User: The target is 3-dehydroquinate dehydratase: MPSTIFVLNGPNLNALGKREPGIYGGKTLADIEAMCKEEAKLLGFDVDFRQSNHEGTLVDWLHEAGEKAVGIAINPAAYGHTSIAMHDAIRAITVPVVELHLSNIHAREEFRHKSMIAPAVKGVICGFGAQSYILALHALKNLTEKSK
The starting design is a 69-residue minibinder: SMSEAEQRQLLADAAFVAAQIFAAQEPYTDEELLNKLVAFSKRLWKDDGYSDKMVEESVQAGFDRFKNQ

Here is the predicted structure of the unmutated complex.
Amino acid sequence: MPSTIFVLNGPNLNALGKREPGIYGGKTLADIEAMCKEEAKLLGFDVDFRQSNHEGTLVDWLHEAGEKAVGIAINPAAYGHTSIAMHDAIRAITVPVVELHLSNIHAREEFRHKSMIAPAVKGVICGFGAQSYILALHALKNLTEKSK
Amino acid sequence: SMSEAEQRQLLADAAFVAAQIFAAQEPYTDEELLNKLVAFSKRLWKDDGYSDKMVEESVQAGFDRFKNQ
């Protein structure tokens, strides 16, 4: 059975691409899920892809991934900037976590420049739109298994 | 929307990051790594409307930056 990567998505990402043209080429979160699953197949992983607007659900999913997955790619959305709870959950689990963002958060508003979870993750990939997810999966391949 | 220069910079920056990831996976020759980056970037950006020429040129720029660091 292939190892599983959890791809976790924070608040409001369920609205991605549904109405506003020009946001990352109009891709929906379902499009991104399909992209992640296709690329993960090439990398030898299964993907468990989830989204929630609820901080506590994301915390529970981080703990679940700590038991069931070999690695986590997380787009924490707004909670990445605020959540000590998600930070602490990431520190409590042993699997590698890569944080990602669609936009370059450092080119946005000042309140987006800080990530509360960044000190707990293995790395941060931001600014490549939907492709931030794909780059995170490749980074997780390095972190979870030896390249052949 | 992004200008052509911004699009090229995005593609080059993504290729630069991918180069660092791929080089950590395997000891590729320069030719192997560049070919992998081009193929990967064409797959990655296939639905975004960038021409093959723009992708290839931008990936070369990202690769060159990776090699020169």
């Amino acid at each position: 059975m292939p190892s599983t990567i959890f791809v976790l998505n924070g608040p409001n990402l369920n609205a991605l691409g549904k109405r506003e043209p020009g946001i990352y080429g109009g891709k929906t979160l379902a499009d991104i899920e399909a992209m992640c699953k296709e690329e993960a197949k090439l990398l030898g992983f299964d993907v468990d892809f989830r989204q929630s607007n609820h901080e506590g659900t994301l915390v529970d999913w981080l703990h679940e991934a700590g038991e069931k997955a070999v690695g986590i790619a997380i787009n924490p959305a707004a909670y990445g900037h605020t959540s000590i709870a998600m930070h602490d959950a990431i520190r409590a689990i042993t699997v590698p976590v890569v944080e990602l963002h669609l936009s370059n958060i450092h080119a946005r508003e000042e309140f987006r420049h800080k990530s509360m979870i960044a000190p707990a993750v293995k790395g941060v990939i931001c600014g490549f739109g939907a492709q931030s997810y794909i780059l995170a999966l490749h980074a997780l391949k390095n972190l979870t298994e030896k390249s052949k | 929307s992004m200008s052509e220069a911004e699009q090229r910079q995005l593609l080059a920056d993504a290729a630069f990051v991918a180069a660092q990831i791929f080089a950590a996976q395997e000891p590729y020759t320069d030719e192997e790594l560049l070919n992998k980056l081009v193929a990967f970037s064409k797959r990655l950006w296939k639905d975004d409307g960038y021409s093959d020429k723009m992708v290839e040129e931008s990936v070369q720029a990202g690769f060159d930056r990776f090699k020169n660091q």
Where do they meet?

Advisor: The binder's first two helices lie against the target's loop residue Phe128 and a helical stretch from Gln131 to Asn142, with Glu39 and Leu42 alongside. All structures and outcomes here are model predictions, plausible but untested by experiment.

User: Each step changes the parent sequence, the best design so far. What does A61R do?

Advisor: The binder's Ala61, in helix 3, has no lasting contact with the target. The variant ranks about level with the parent. Arginine finds no partner either, so the parent stays.

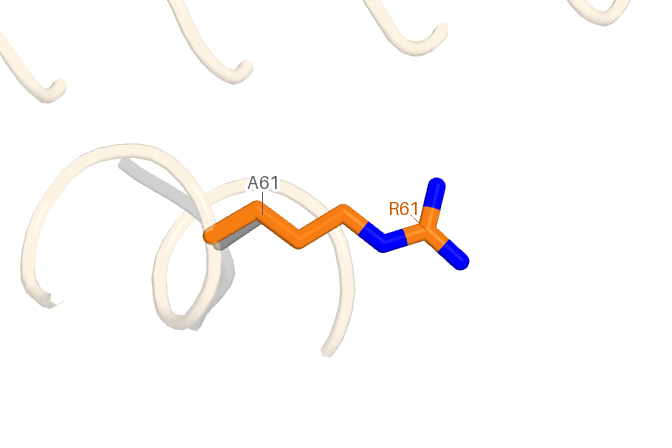
A61R, with no target residue in range; close-ups show old side chains gray, new ones orange and target residues blue. These views use one predicted model apiece and draw its polar contacts as dashes; the description keeps to bonds found in a majority of the models.

User: And Q25L?

Advisor: Gln25, in helix 1, rests against the target's Asn142 and hydrogen-bonds to it. Predicted affinity is lower. Leucine touches the target's Glu145 instead, and its side chain cannot hydrogen-bond, which probably explains the loss.

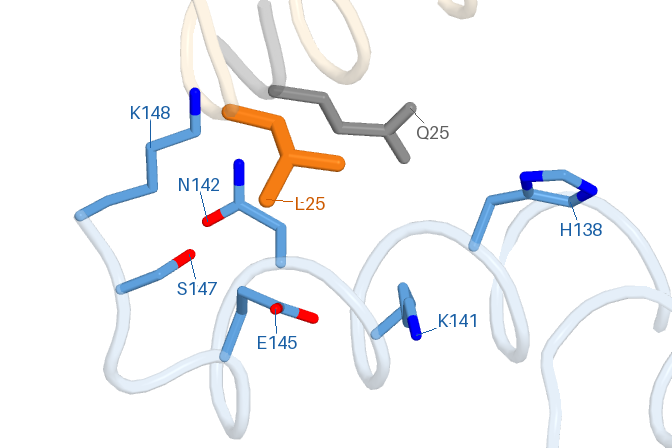
Q25L near the target's Asn142 and Glu145.

User: What about E26F?

Advisor: Glu26 sits in a binder loop without holding on to the target. The ranking is essentially unchanged. The new ring also goes without a partner and is not kept.

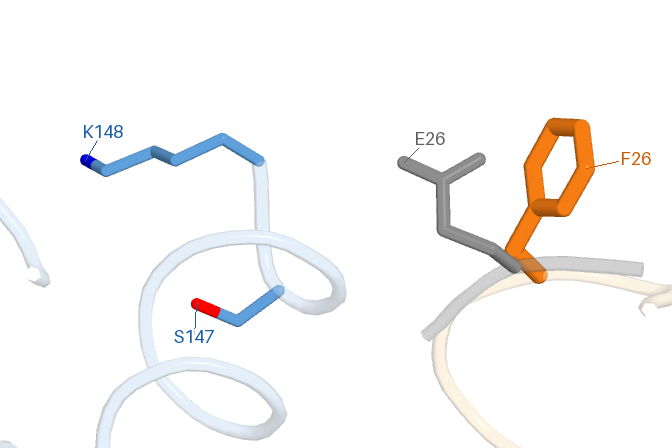
E26F with the target's Ser147 and Lys148.

User: How does L44F fare?

Advisor: Leu44, in helix 2, lies against the target's Gln131 and Ile134, and its backbone hydrogen-bonds to Gln131. This design ranks worse. Phenylalanine keeps both neighbors and reaches the target's Met35 and Glu39, while the binder's Asp48 gains a salt bridge to the target's Lys27. The backbone hydrogen bond disappears, however, suggesting that the bulkier ring shifts the helix.

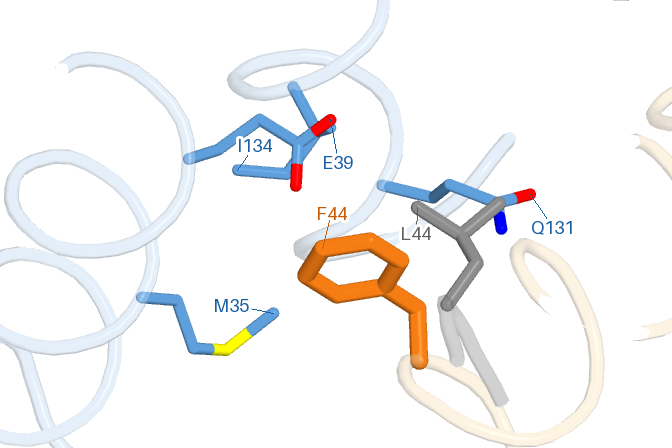
L44F among the target's Met35, Glu39, Gln131 and Ile134.

User: And F40E, on the same helix?

Advisor: Phe40 covers the target's Ile134, Leu135 and His138. The variant scores below the parent. Glutamate gives up those contacts and sits near the target's Glu39, a like charge. The binder's Arg43 also loses the target's Leu42, and Leu44 no longer nestles against Gln131. Lost nonpolar packing and repulsion probably both contribute.

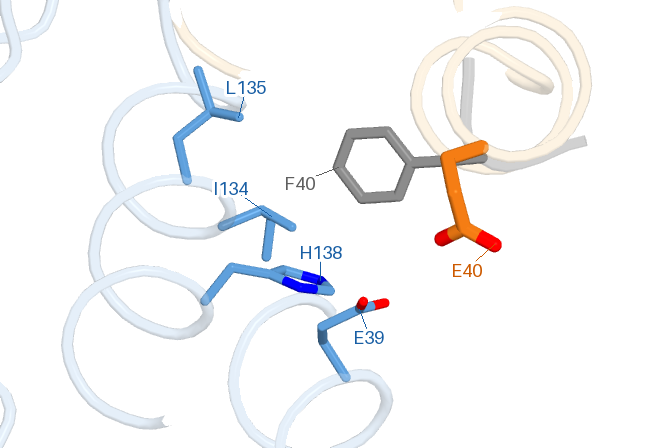
F40E with the target's Glu39, Ile134, Leu135 and His138.

User: What happens with V17I?

Advisor: Val17, in helix 1, touches the target's Phe128 and Leu135. Predicted affinity holds about steady. Isoleucine keeps Phe128 but not Leu135; a similar branched, nonpolar side chain seems tolerable without adding anything. Valine stays.

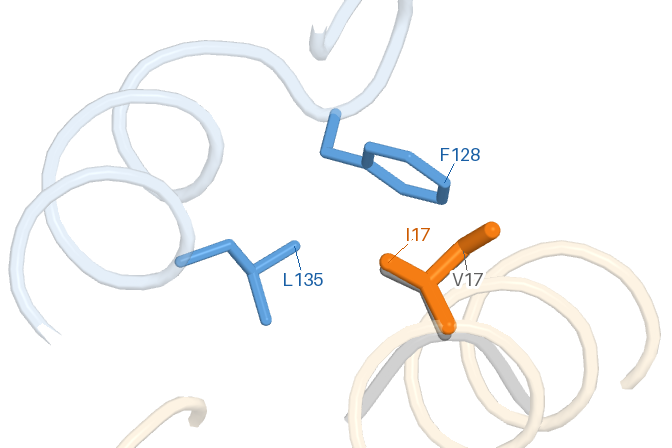
V17I beside the target's Phe128 and Leu135.

User: And L10D?

Advisor: Leu10, earlier in helix 1, leans on the target's Phe128. The substitution ranks far worse. The model can no longer place the binder reliably, so the new contacts are unknown. A short, charged side chain is presumably a poor cover for that aromatic ring.

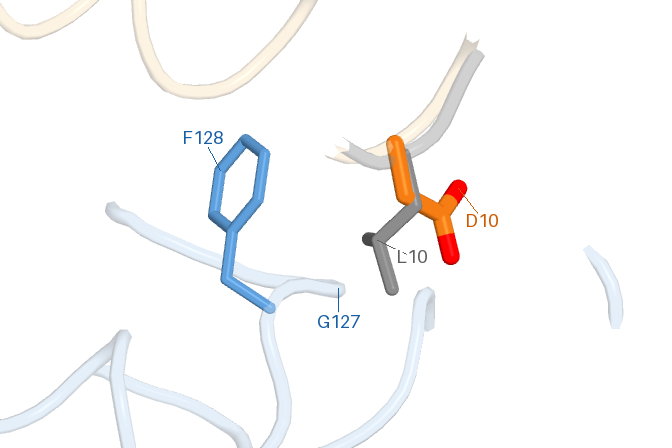
L10D near the target's Gly127 and Phe128.

User: What does Y50F do?

Advisor: Tyr50 lies in a binder loop and makes no consistent target contact. This variant ranks higher and becomes the parent sequence. Phenylalanine, which lacks only the hydroxyl, does not engage the target either, so the contacts leave the gain unexplained.

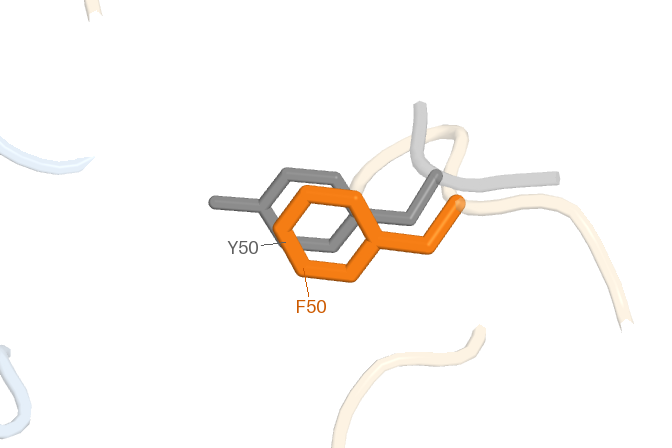
Y50F, with no target residue near enough to draw.

User: How about V17D?

Advisor: In the current parent, Val17 touches the target's Phe128. Predicted affinity is lower with aspartate. It still reaches the ring, but likely pays for putting a charge against a nonpolar surface. That fits the tolerance of isoleucine here.

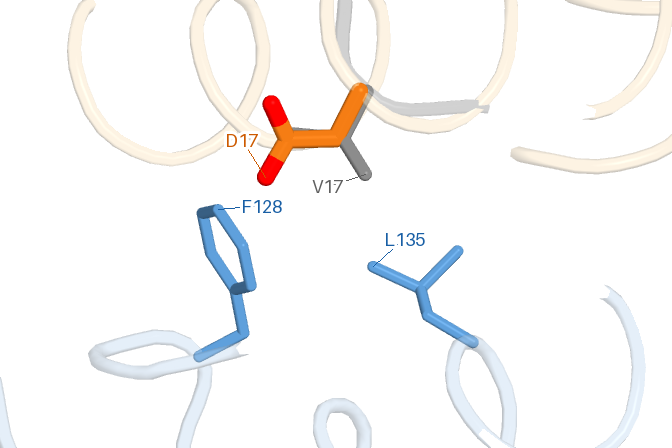
V17D beside the target's Phe128 and Leu135.

User: And R65A?

Advisor: Arg65, in helix 3, has no regular partner on the target. The design ranks lower, and arginine stays. Alanine has no partner either, so the interface offers no explanation; an effect on the binder's own fold is possible.

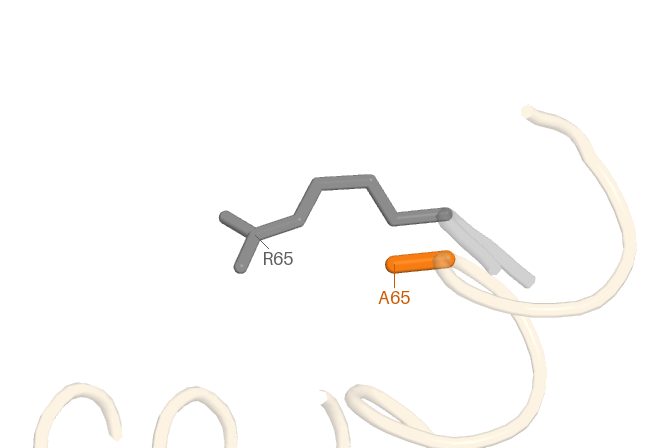
R65A, with no target residue close enough to show.

User: What comes of A24E?

Advisor: Ala24, in helix 1, only grazes the target's Asn142 and Lys146. The variant scores above the parent and replaces it, carrying Y50F along. Glutamate's contacts with both remain faint. Its negative charge may suit the nearby lysine, though no salt bridge appears.

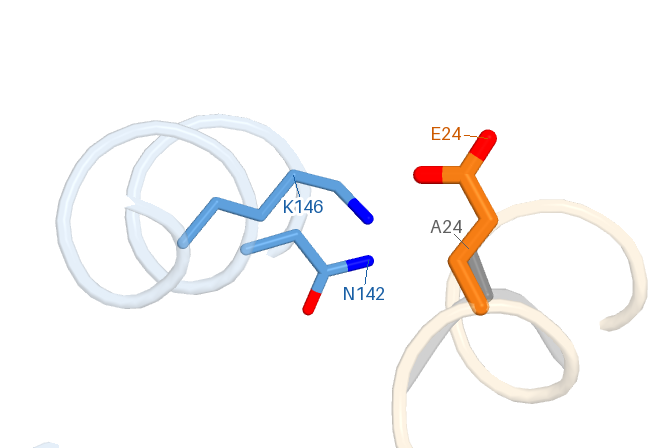
A24E with the target's Asn142 and Lys146.

User: And K53E?

Advisor: Lys53, in helix 3, does not engage the target. The two designs rank about equally. Glutamate makes no lasting contact either, which probably explains why reversing the charge matters so little. Lysine remains.

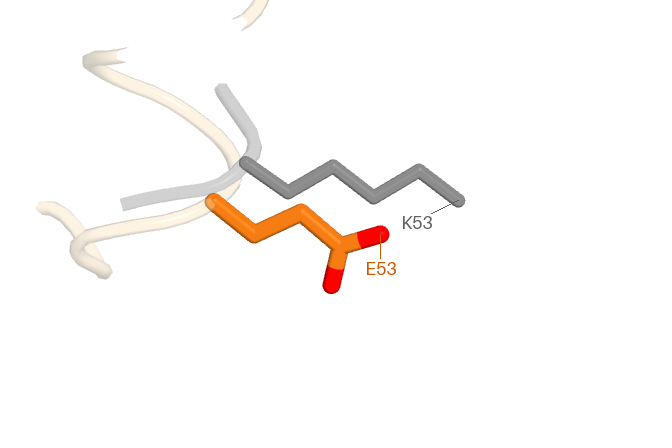
K53E, with no target residue within drawing range.

User: What about D47Q?

Advisor: Asp47, in a binder loop, brushes the target's Lys27. Predicted affinity is lower. Glutamine loses even that light contact, and removing a negative charge near the lysine plausibly costs some attraction.

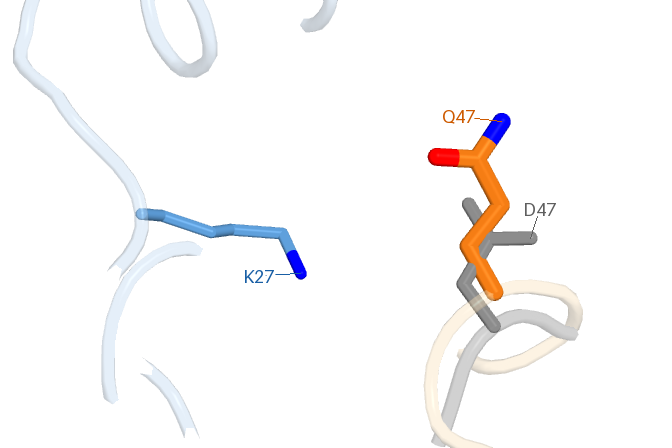
D47Q with the target's Lys27.

User: And D48E, next door?

Advisor: Asp48 makes only glancing contact with the target's Gln131. Predicted affinity is higher, and the substitution joins Y50F and A24E in the parent sequence. Glutamate forms a salt bridge with the target's Lys27. Its extra methylene likely brings the same charge within easier reach.

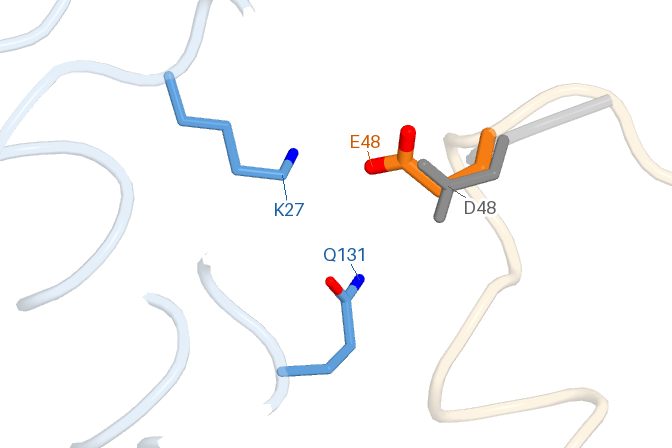
D48E with the target's Lys27 and Gln131.

User: How does I21Y do?

Advisor: Ile21, in helix 1, sits against the target's His138 and Ala139, with a backbone hydrogen bond to Asn142. The variant ranks worse. Tyrosine keeps all of these, and the binder's Glu24 gains a hydrogen bond to Asn142, but Gln25 loses its snug contact with that residue. The larger ring may disturb the local fit.

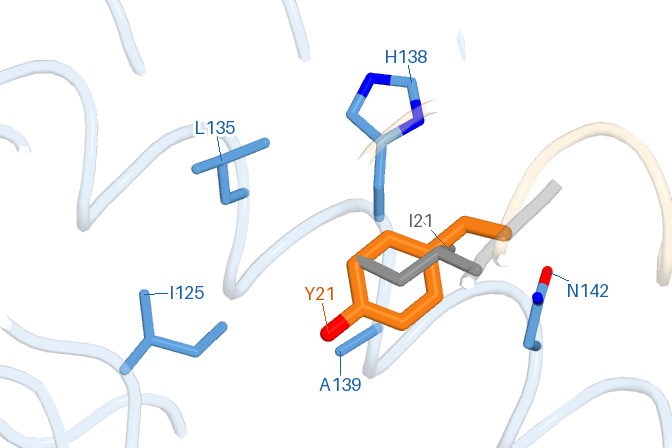
I21Y near the target's His138, Ala139 and Asn142.

User: What does L44F do in this parent?

Advisor: Leu44 still meets the target's Gln131 and Ile134, with its backbone hydrogen bond to Gln131. The design scores far below the parent. Phenylalanine touches the target's Met35 and Ile134 but loses Gln131 altogether, and a salt bridge from the binder's Lys46 to the target's Glu38 breaks. The binder's Leu10 and Ile21 pick up the target's Tyr24 and Leu135, respectively, hinting at a shifted pose. In both backgrounds the ring costs the hydrogen bond, so it is probably too bulky here.

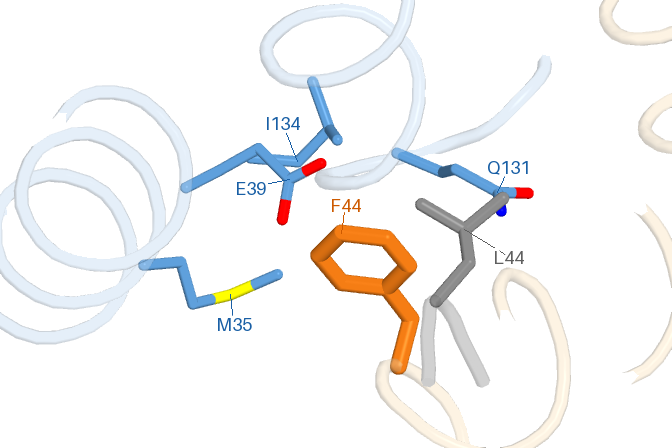
L44F with the target's Met35, Glu39, Gln131 and Ile134.

User: Which design is best overall?

Advisor: The one carrying A24E+D48E+Y50F ranks far higher than the start, and its interface is predicted with confidence.
Its sequence is: SMSEAEQRQLLADAAFVAAQIFAEQEPYTDEELLNKLVAFSKRLWKDEGFSDKMVEESVQAGFDRFKNQ

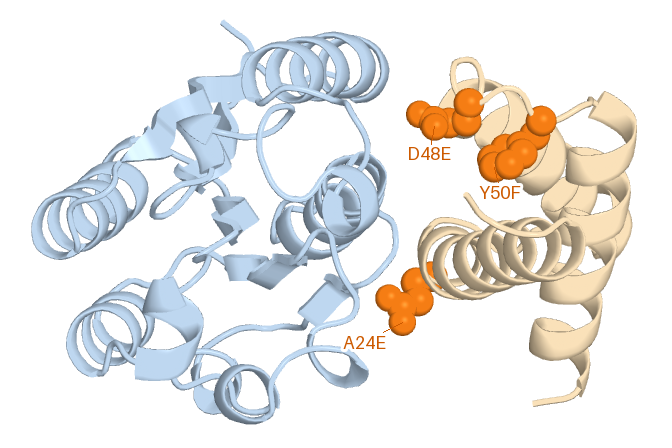
The final complex, with the target pale blue, the binder pale orange and side chains that differ from the start as orange spheres.

User: So what does this target want from a binder?

Advisor: The predictions favor a nonpolar core with polar contacts around it. On binder helix 1, Leu10, Asp13, Ala14 and Val17 surround the target's Phe128; position 10 favors leucine over aspartate, and 17 accepts valine or isoleucine. Ile21 and Phe22 meet the target's His138, while Gln25 supplies a hydrogen bond to its Asn142.

On helix 2, Phe40 provides a large nonpolar cover for the target's Ile134, Leu135 and His138. Leu44 fits against Ile134 and hydrogen-bonds through its backbone to Gln131, which the binder's Trp45 also touches.

At the rim, the model favors complementary charges: the binder's Arg43, Lys46 and Glu48 pair with the target's Glu39, Glu38 and Lys27, respectively, although positions 43 and 46 are never varied. It also prefers Glu24 and Asp47 near target lysines, and Phe50 and Arg65 for reasons the contacts do not reveal.

The predictions argue against acidic side chains at 10, 17 and 40, aromatic rings at 21 and 44, and leucine at 25. Touching more target residues is no advantage in itself when established hydrogen bonds or packing are lost.